Q: The target is a Rieske domain-containing protein from Pseudomonadota: MAYENVCKQSLLYEGELVPCKLGDQEIVIMWPDGGKPKAYEARCPHEGVSLGRGDFNGRILYCTAHGWVFDGHSGKCLQPTGWAMKEYPMRLENGMVQVDIAGG

The starting design is an 82-residue minibinder: GPRERRRIIREGRREARAAMVAKYPFLAKDPEFEIGIIFFFKAFARATAGVSDEEAERLMERAKERFAELQEPRAERLEREQ

Structure prediction before any mutation:
């Protein structure tokens, strides 16, 4: 378990998606309306396309490659079903967002 | 600036969604409605990239009305099909 800084906490807003990196690892912080921010692997499970370039409206994340739709609260794919974004443990510490990519 | 523009769009999007869901509660669980929100407000952002934040905020008021007008026919059809 090794939490590392990935971005400033001040970049997070409810209803927004924040792309960030830890080394070569692409990460997205997704904060759904009425929920909590969570960290995910930025790779779409389908083709590995970056979810950091996806469109998020506070409720769903729309992947631009093949139109996969993820639920903003659960990270589960709604269209098609059976897939999910890979979540990483996340915490807020000293004004920073920290993520443990080994813990995912 | 870019931060203020994101706020204007985020808040306008929330308000537009809220107005439609208040009238048609079944839209809260309709993925096509949520995708429609994404594309409409992405188009707004693109169309207003060259204007001031103050003008974008004024244009957002008309945009929310236009969004409702565009979504109403589908919502009424779905309501009849309930």
């Amino acid at each position: 378990m090794a939490y590392e800084n990935v971005c400033k906490q001040s970049l997070l807003y409810e209803g927004e998606l924040v792309p960030c990196k830890l080394g070569d690892q692409e990460i997205v912080i997704m904060w759904p309306d009425g929920g909590k921010p969570k960290a995910y692997e930025a790779r779409c499970p389908h083709e590995g396309v970056s979810l950091g370039r996806g469109d998020f409206n506070g409720r769903i994340l729309y992947c631009t490659a093949h139109g996969w739709v993820f639920d903003g609260h659960s990270g589960k794919c709604l269209q098609p079903t059976g897939w999910a974004m890979k979540e990483y443990p996340m915490r807020l510490e000293n004004g920073m967002v920290q993520v443990d990519i080994a813990g995912g | 600036g870019p931060r203020e523009r994101r706020r204007i769009i985020r808040e306008g999007r929330r308000e537009a969604r809220a107005a439609m869901v208040a009238k048609y509660p079944f839209l809260a669980k309709d993925p096509e409605f949520e995708i429609g929100i994404i594309f409409f407000f992405k188009a707004f952002a693109r169309a207003t990239a060259g204007v001031s934040d103050e003008e974008a905020e004024r244009l957002m008021e008309r945009a929310k009305e236009r969004f409702a007008e565009l979504q109403e026919p589908r919502a009424e059809r779905l309501e009849r099909e309930q």

Where do they meet?

A: Arginines on the binder's first helix face the target's Tyr13 to Glu16 stretch, Asp33 and Asn57. The third helix lies across the target's Asp55 to Tyr62 region, where a loop carries Asn57 and Arg59. All structures and outcomes here are computed predictions, untested by experiment.

Q: The first step changes glutamate 34 to methionine in helix 3. The glutamate hydrogen-bonds to target Asn57, salt-bridges Arg59 and rests against Ile60. Is complex formation favoured or disfavoured?

A: Strongly disfavoured, the prediction says, and no reliable binding arrangement emerges. Methionine has similar reach but lacks the carboxylate, which probably suits this polar loop.

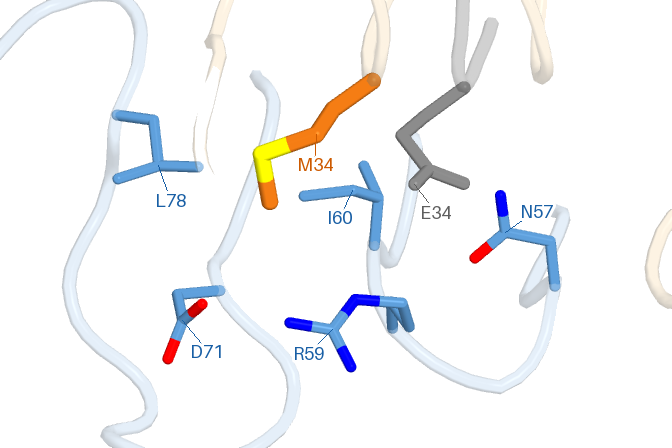
Glutamate 34 to methionine, with the old side chain gray, the new one orange and target residues, including Asn57, Arg59 and Ile60, blue. Throughout, dashed lines are the polar contacts of just the one model drawn; only those that persist from model to model count as bonds in the text.

Q: Next come arginine 17 to glutamate, glutamate 34 to phenylalanine and phenylalanine 39 to serine. Arg17 sits near the like-charged target Arg59, Glu34 holds that same loop, and Phe39 leans on target Tyr62. Is this an upgrade?

A: No, a large predicted downgrade, with the binder's placement uncertain. Any relief of charge repulsion may be outweighed by lost contacts, but this step cannot separate the mutations.

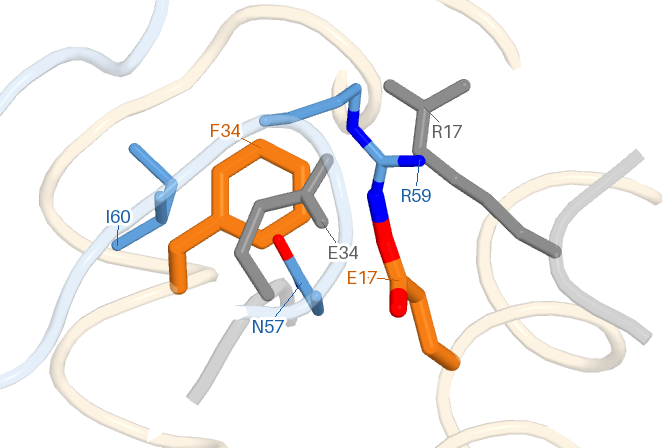
Glutamate 34 to phenylalanine and arginine 17 to glutamate, beside target Asn57, Arg59 and Ile60.

Q: Imagine changing only arginine 13 to leucine. This helix 1 arginine hydrogen-bonds to the target backbone at Gly15 and Asn57. How would affinity compare?

A: Predicted affinity is far lower than the current lead's, and the complex is poorly defined. Leucine's side chain cannot donate hydrogen bonds, so it likely breaks a link between two target segments.

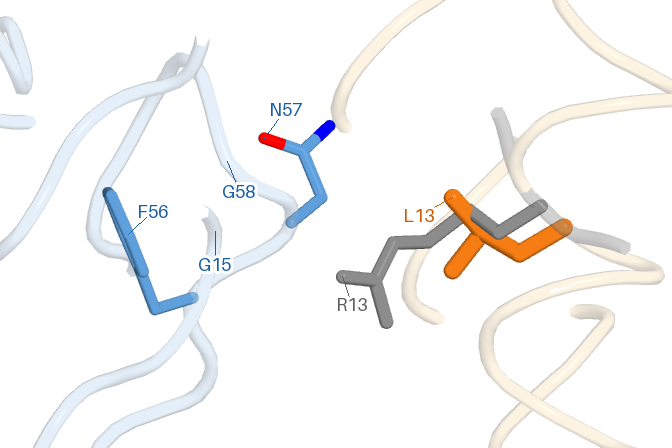
Arginine 13 to leucine, with target Gly15, Phe56, Asn57 and Gly58.

Q: Binder Arg6 and Arg10 both form salt bridges with target Glu16. Tighter or looser binding after arginine 6 to tyrosine and arginine 10 to histidine?

A: Looser, as modelled, with no dependable contacts to read. Both replacements are mostly uncharged at neutral pH, which plausibly weakens the attraction to Glu16.

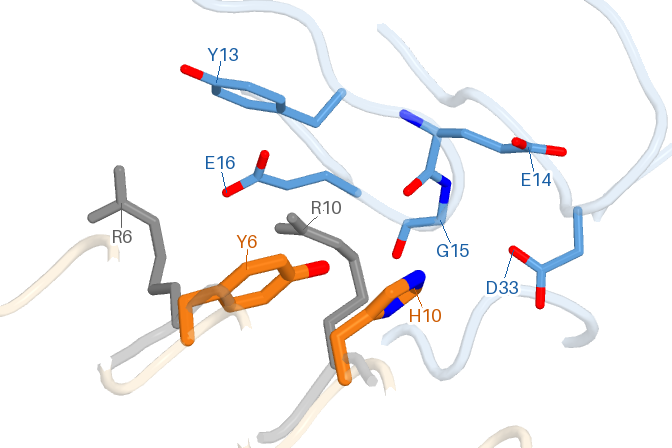
Arginine 6 to tyrosine and arginine 10 to histidine, near target Tyr13, Glu16 and Asp33.

Q: Take glutamate 34 to phenylalanine alone, replacing the partner of target Asn57 and Arg59. How does that variant bind compared with the current lead?

A: It is predicted to bind much more weakly, without a settled position. This mutation is therefore damaging even by itself, probably because a bulky ring cannot replace the polar contacts.

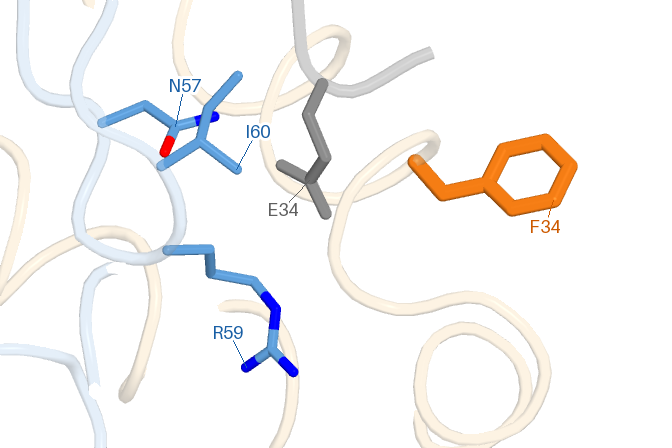
Glutamate 34 to phenylalanine, overlaid on the earlier design's pose beside target Asn57, Arg59 and Ile60.

Q: Pro31, early in binder helix 3, only grazes target Ile60 and Gln79. Does proline 31 to serine favour or disfavour the complex?

A: It heavily disfavours the computed complex, leaving no trustworthy geometry. Proline's faint contacts do not explain so large a loss, though a small polar side chain may suit this spot poorly.

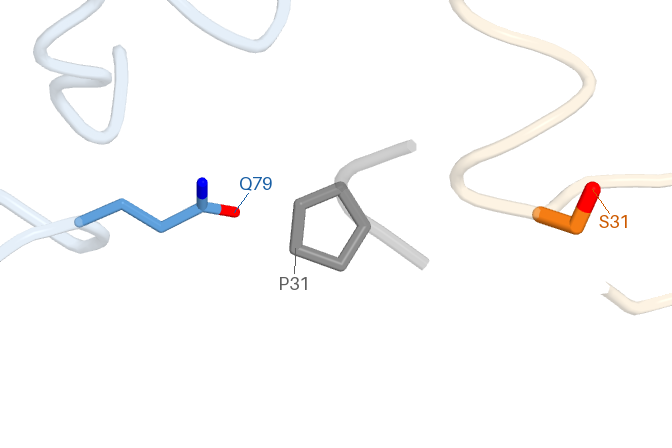
Proline 31 to serine, superimposed on the earlier design's pose near target Gln79.

Q: Is alanine 16 to valine with glutamate 34 to aspartate an upgrade? Ala16 in helix 1 has no lasting target contact, while Glu34 engages target Asn57, Arg59 and Ile60.

A: Yes, a predicted upgrade, and both mutations enter the current lead. Val16 makes no steady contact either. Asp34 keeps a hydrogen bond to target Asn57 and packing against Arg59 and Ile60, but loses the salt bridge and backbone hydrogen bond. Binder Arg13 gains a hydrogen bond to the backbone of target Phe56. The shorter acid may let the helices seat better, although neither mutation can be credited alone.

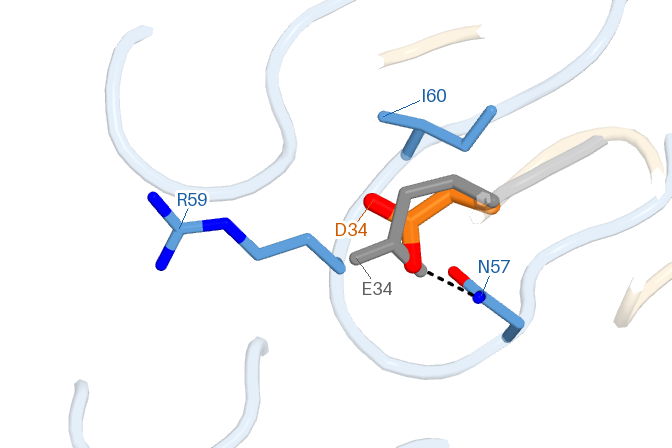
Glutamate 34 to aspartate, with target Asn57, Arg59 and Ile60.

Q: Suppose the only difference from this lead is proline 31 to valine, at the position that skims target Ile60 and Gln79. How would affinity compare?

A: It is predicted to be higher, and Val31 is carried forward. The valine nestles against target Val69, Leu78 and Gln79. Its branched, nonpolar side chain seems to fill a largely hydrophobic patch that proline hardly reaches and serine would match poorly.

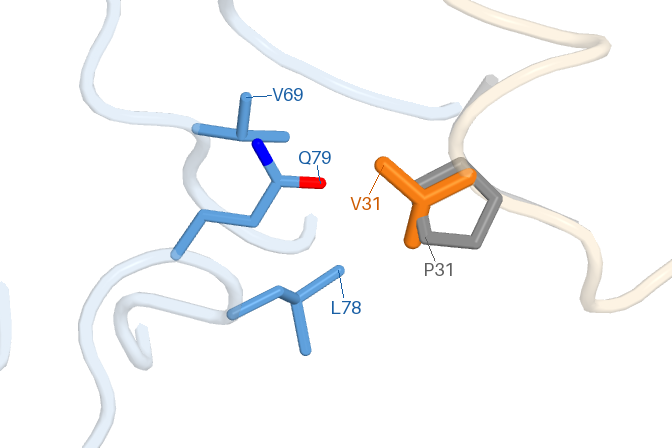
Proline 31 to valine, with target Val69, Leu78 and Gln79.

Q: Now helix 3 takes aspartate 34 to serine, isoleucine 35 to phenylalanine and isoleucine 38 to methionine. Asp34 bonds to target Asn57, Ile35 touches target Tyr62 and Val69, and Ile38 covers target Asp55, Asn57 and Ile60. Tighter or looser?

A: Far looser in the prediction, with no convincing fit. Reshaping these neighbours together probably disrupts the centre of the interface, but their separate effects are unknown.

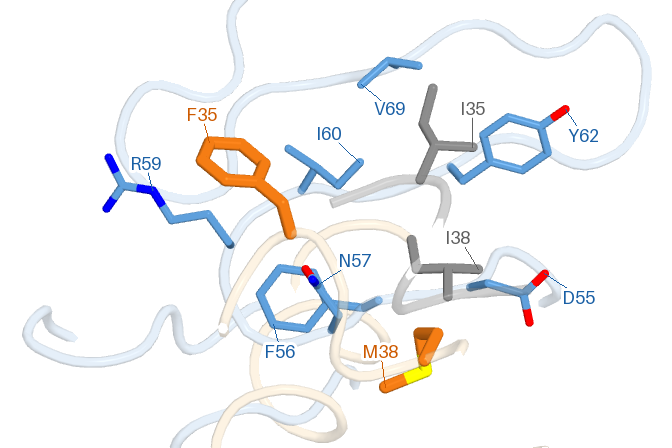
Isoleucine 35 to phenylalanine and isoleucine 38 to methionine, overlaid on the earlier pose near target Asp55, Asn57, Ile60 and Tyr62.

Q: Describe binding after glutamate 69 to arginine and leucine 70 to glutamate. Both sit in helix 4, without sustained target contact.

A: The variant is expected to bind about as well as the current lead, which stays unchanged. The new side chains also make no steady contact, presumably why they matter little.

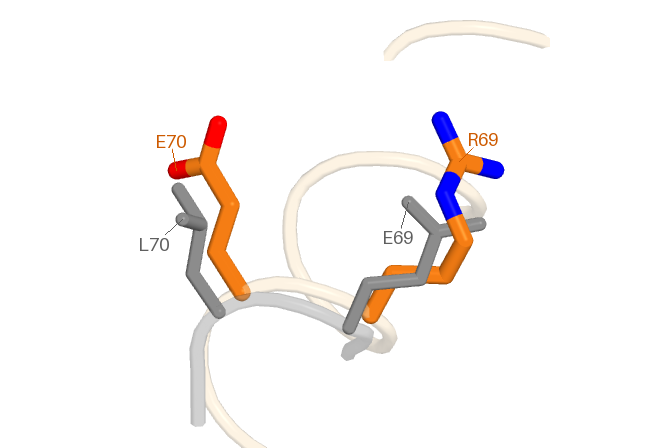
Glutamate 69 to arginine and leucine 70 to glutamate, with no target residue near enough to draw.

Q: Binder Arg14 bonds to the backbone of target Glu14 and pairs with Asp33, while binder Lys42 pairs with target Asp55. Is association favoured by arginine 14 to aspartate plus lysine 42 to glycine?

A: It is predicted to be sharply disfavoured, and the docking is uncertain. Neither replacement can keep its salt bridge. Aspartate may also repel the target's acids, and glycine may loosen helix 3.

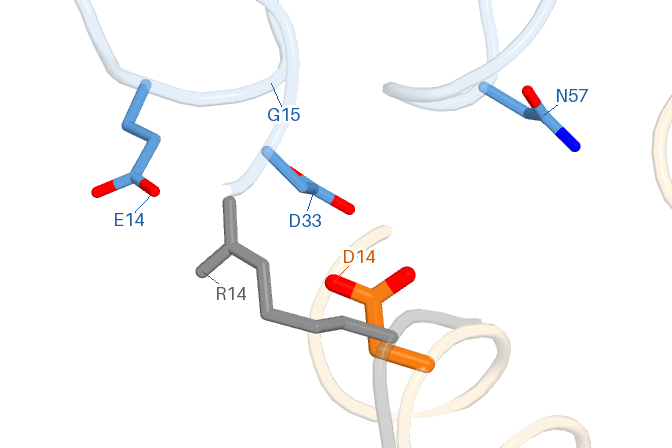
Arginine 14 to aspartate, with target Glu14, Gly15, Asp33 and Asn57.

Q: The next step combines alanine 28 to glutamate, alanine 47 to serine and arginine 62 to glutamate. Ala28 in helix 2 brushes target Arg59; the others, in helices 3 and 4, have no regular target partner. An upgrade?

A: Yes, a computed upgrade, and all three join the current lead. Glu28 forms a salt bridge with target Arg59, while Ser47 and Glu62 gain no stable contact. The new charge pair is the likeliest explanation, though no variant isolates it.

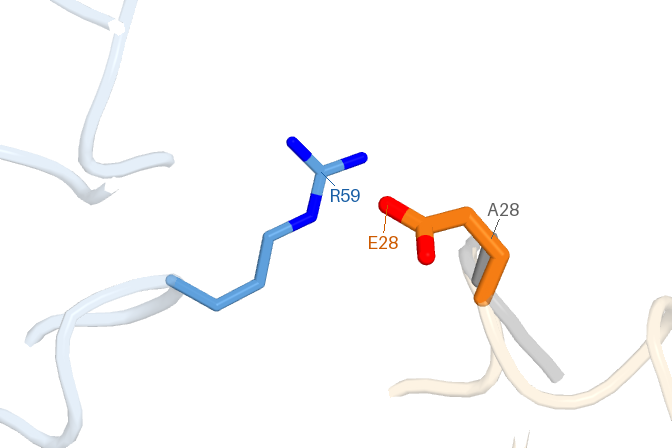
Alanine 28 to glutamate, with target Arg59.

Q: Picture just arginine 13 to asparagine. Arg13 now bonds to the target backbone at Gly15 and Phe56 and lies against Asn57. How would affinity compare?

A: Modelled affinity is lower than the current lead's. Asn13 makes only glancing contact with target Asn57. It can donate hydrogen bonds, but appears too short to reach those backbone groups.

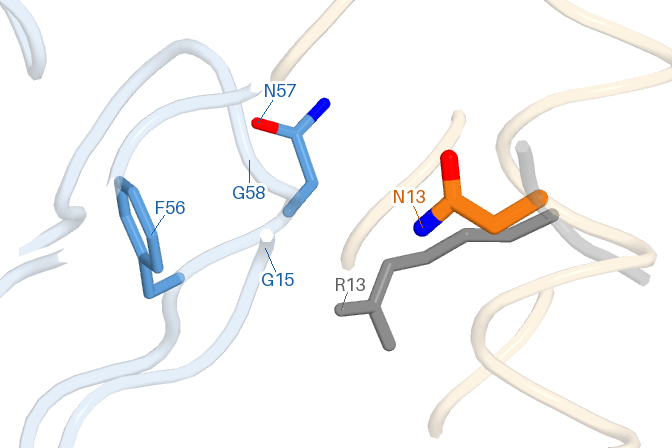
Arginine 13 to asparagine, with target Gly15, Phe56, Asn57 and Gly58.

Q: Consider arginine 10 to proline, lysine 29 to arginine and aspartate 34 to proline. Arg10 contacts target Tyr13 and Glu16, Lys29 in helix 2 scarcely reaches target Arg59, and Asp34 bonds to target Asn57. Tighter or looser?

A: Much looser, by prediction, with no clear bound arrangement. The prolines remove polar side chains and may distort both contact helices. Any effect of Arg29 is hidden among these changes.

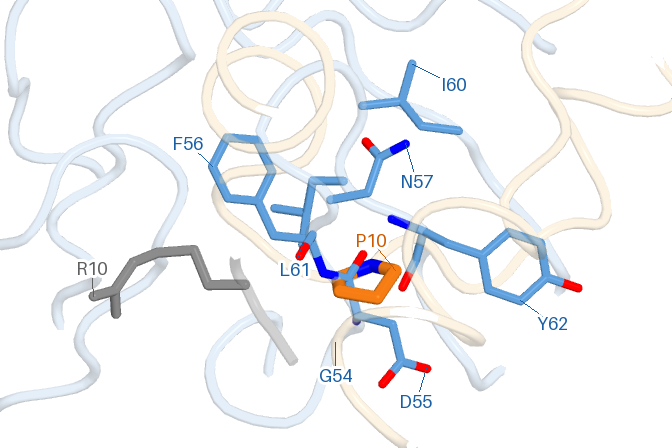
Arginine 10 to proline, overlaid on the earlier pose, with target residues including Asp55, Asn57, Ile60 and Tyr62.

Q: How does a variant with arginine 3 to tryptophan and isoleucine 37 to asparagine bind? Arg3 in helix 1 hydrogen-bonds to target Tyr13 and rests on it; Ile37 in helix 3 lightly touches target Asn57.

A: It is expected to bind far more weakly than the current lead, and its orientation is unresolved. Tryptophan may spoil the Tyr13 contact, or asparagine may destabilise helix 3.

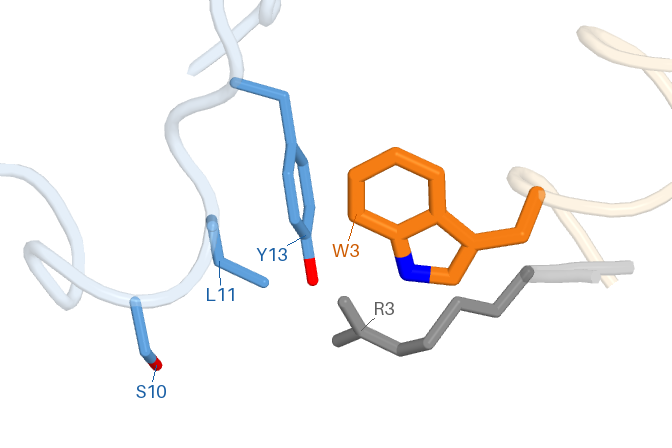
Arginine 3 to tryptophan, with target Ser10, Leu11 and Tyr13.

Q: Is complex formation favoured by aspartate 34 to methionine alone, replacing the side chain that meets target Asn57, Arg59 and Ile60?

A: It is strongly disfavoured in the prediction, with no credible placement. As in the starting design, methionine's flexible bulk apparently cannot substitute for an acid that hydrogen-bonds to Asn57.

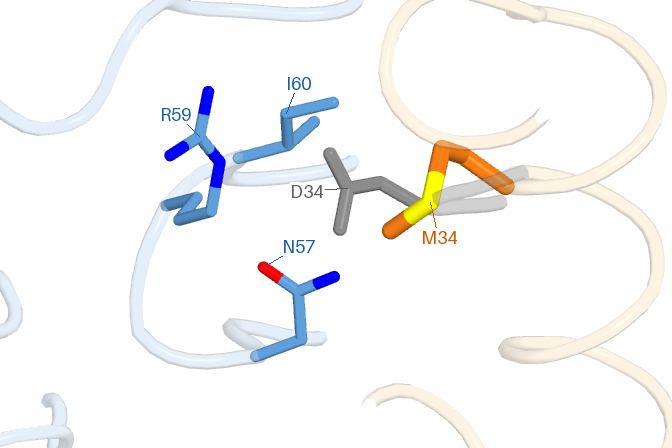
Aspartate 34 to methionine, with target Asn57, Arg59 and Ile60.

Q: Is arginine 13 to lysine with aspartate 34 to alanine an upgrade? Arg13 bonds to target Gly15 and Phe56, and Asp34 to target Asn57.

A: No, a steep predicted downgrade, and the contacts are too uncertain to describe. Lysine keeps the charge but lacks arginine's broad hydrogen-bonding tip, while alanine loses the carboxylate. Either could be responsible.

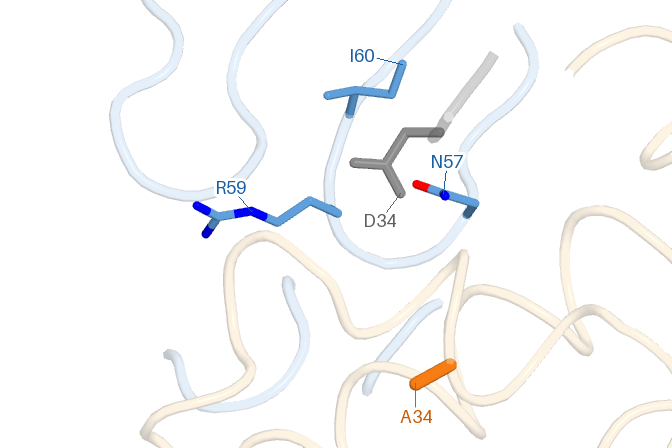
Aspartate 34 to alanine, placed on the earlier pose beside target Asn57, Arg59 and Ile60.

Q: Imagine arginine 14 to proline, glutamate 32 to glycine and aspartate 34 to alanine together. Arg14 holds target Glu14 and Asp33, Glu32 in helix 3 just reaches target Gln79, and Asp34 holds target Asn57. How would affinity compare?

A: Computed affinity falls far below the current lead's, with no well-defined complex. Lost polar contacts and weakened helices could both contribute.

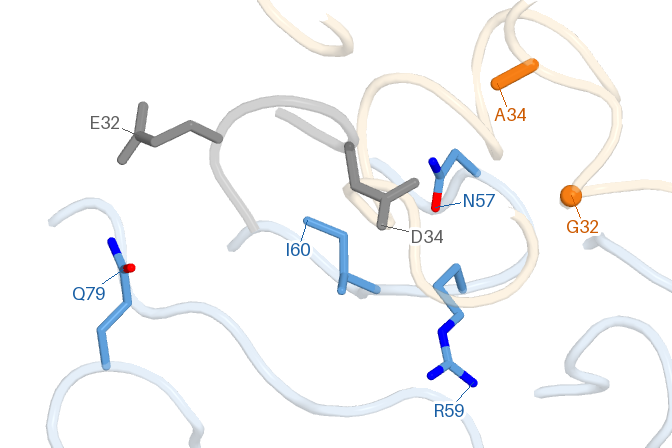
Aspartate 34 to alanine and glutamate 32 to glycine, overlaid on the earlier pose near target Asn57, Arg59, Ile60 and Gln79.

Q: Tighter or looser after aspartate 34 to isoleucine, at the position facing target Asn57, Arg59 and Ile60?

A: Far looser, as modelled, and the binder cannot be placed reliably. Isoleucine might seem a match for Ile60, but the hydrogen bond to Asn57 probably matters more.

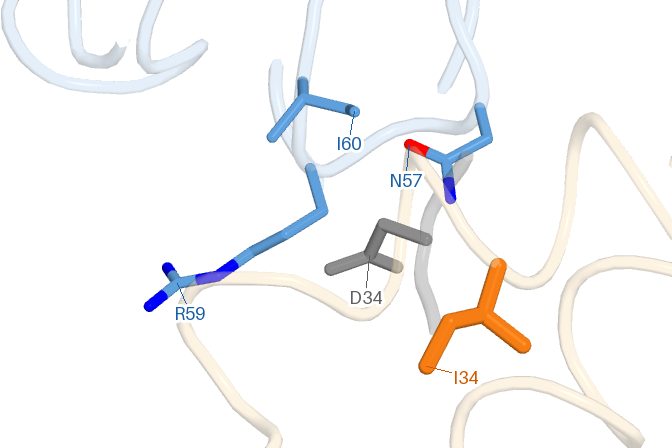
Aspartate 34 to isoleucine, superimposed on the earlier pose with target Asn57, Arg59 and Ile60.

Q: Which design comes out best overall?

A: The one carrying Val16, Glu28, Val31, Asp34, Ser47 and Glu62. It is predicted to bind far better than the start, with a confidently modelled interface.

Its sequence is: GPRERRRIIREGRREVRAAMVAKYPFLEKDVEFDIGIIFFFKAFARSTAGVSDEEAERLMEEAKERFAELQEPRAERLEREQ

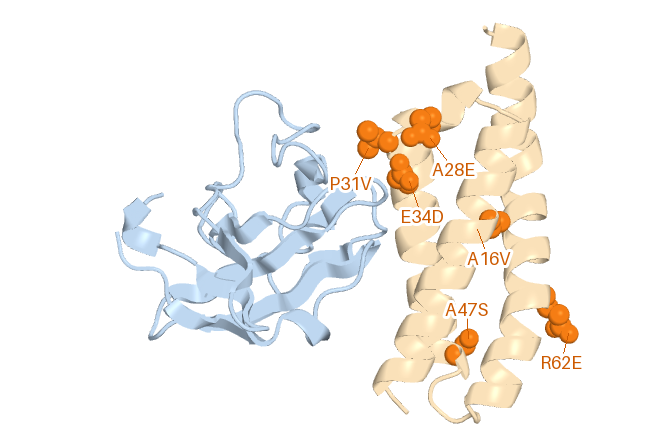
The whole final complex, with the target pale blue, the binder pale orange and side chains that differ from the start as orange spheres.

Q: What does this target want from a binder?

A: The predictions favour an arginine-rich face on helix 1. Arg3 meets target Tyr13, Arg6 and Arg10 pair with target Glu16, and Arg14 pairs with target Asp33. Binder position 13 seems to need a long hydrogen-bond donor that reaches the target backbone, since leucine and asparagine both fall short of arginine.

On helix 3, they favour a compact hydrophobic residue at 31, against target Val69 and Leu78, and an acid at 34 that bonds to target Asn57, with aspartate in the best design. Binder Ile35 and Phe39 cover target Tyr62, Ile38 lies over target Ile60, and Lys42 pairs with target Asp55, though these binder positions change only in combinations. An acid at binder position 28 appears to complement target Arg59.

The predictions argue most clearly against hydrophobic residues at binder position 34, leucine at 13 and serine at 31. Combinations that strip away the interface's positive charges, or put proline or glycine into the contact helices, also fare poorly.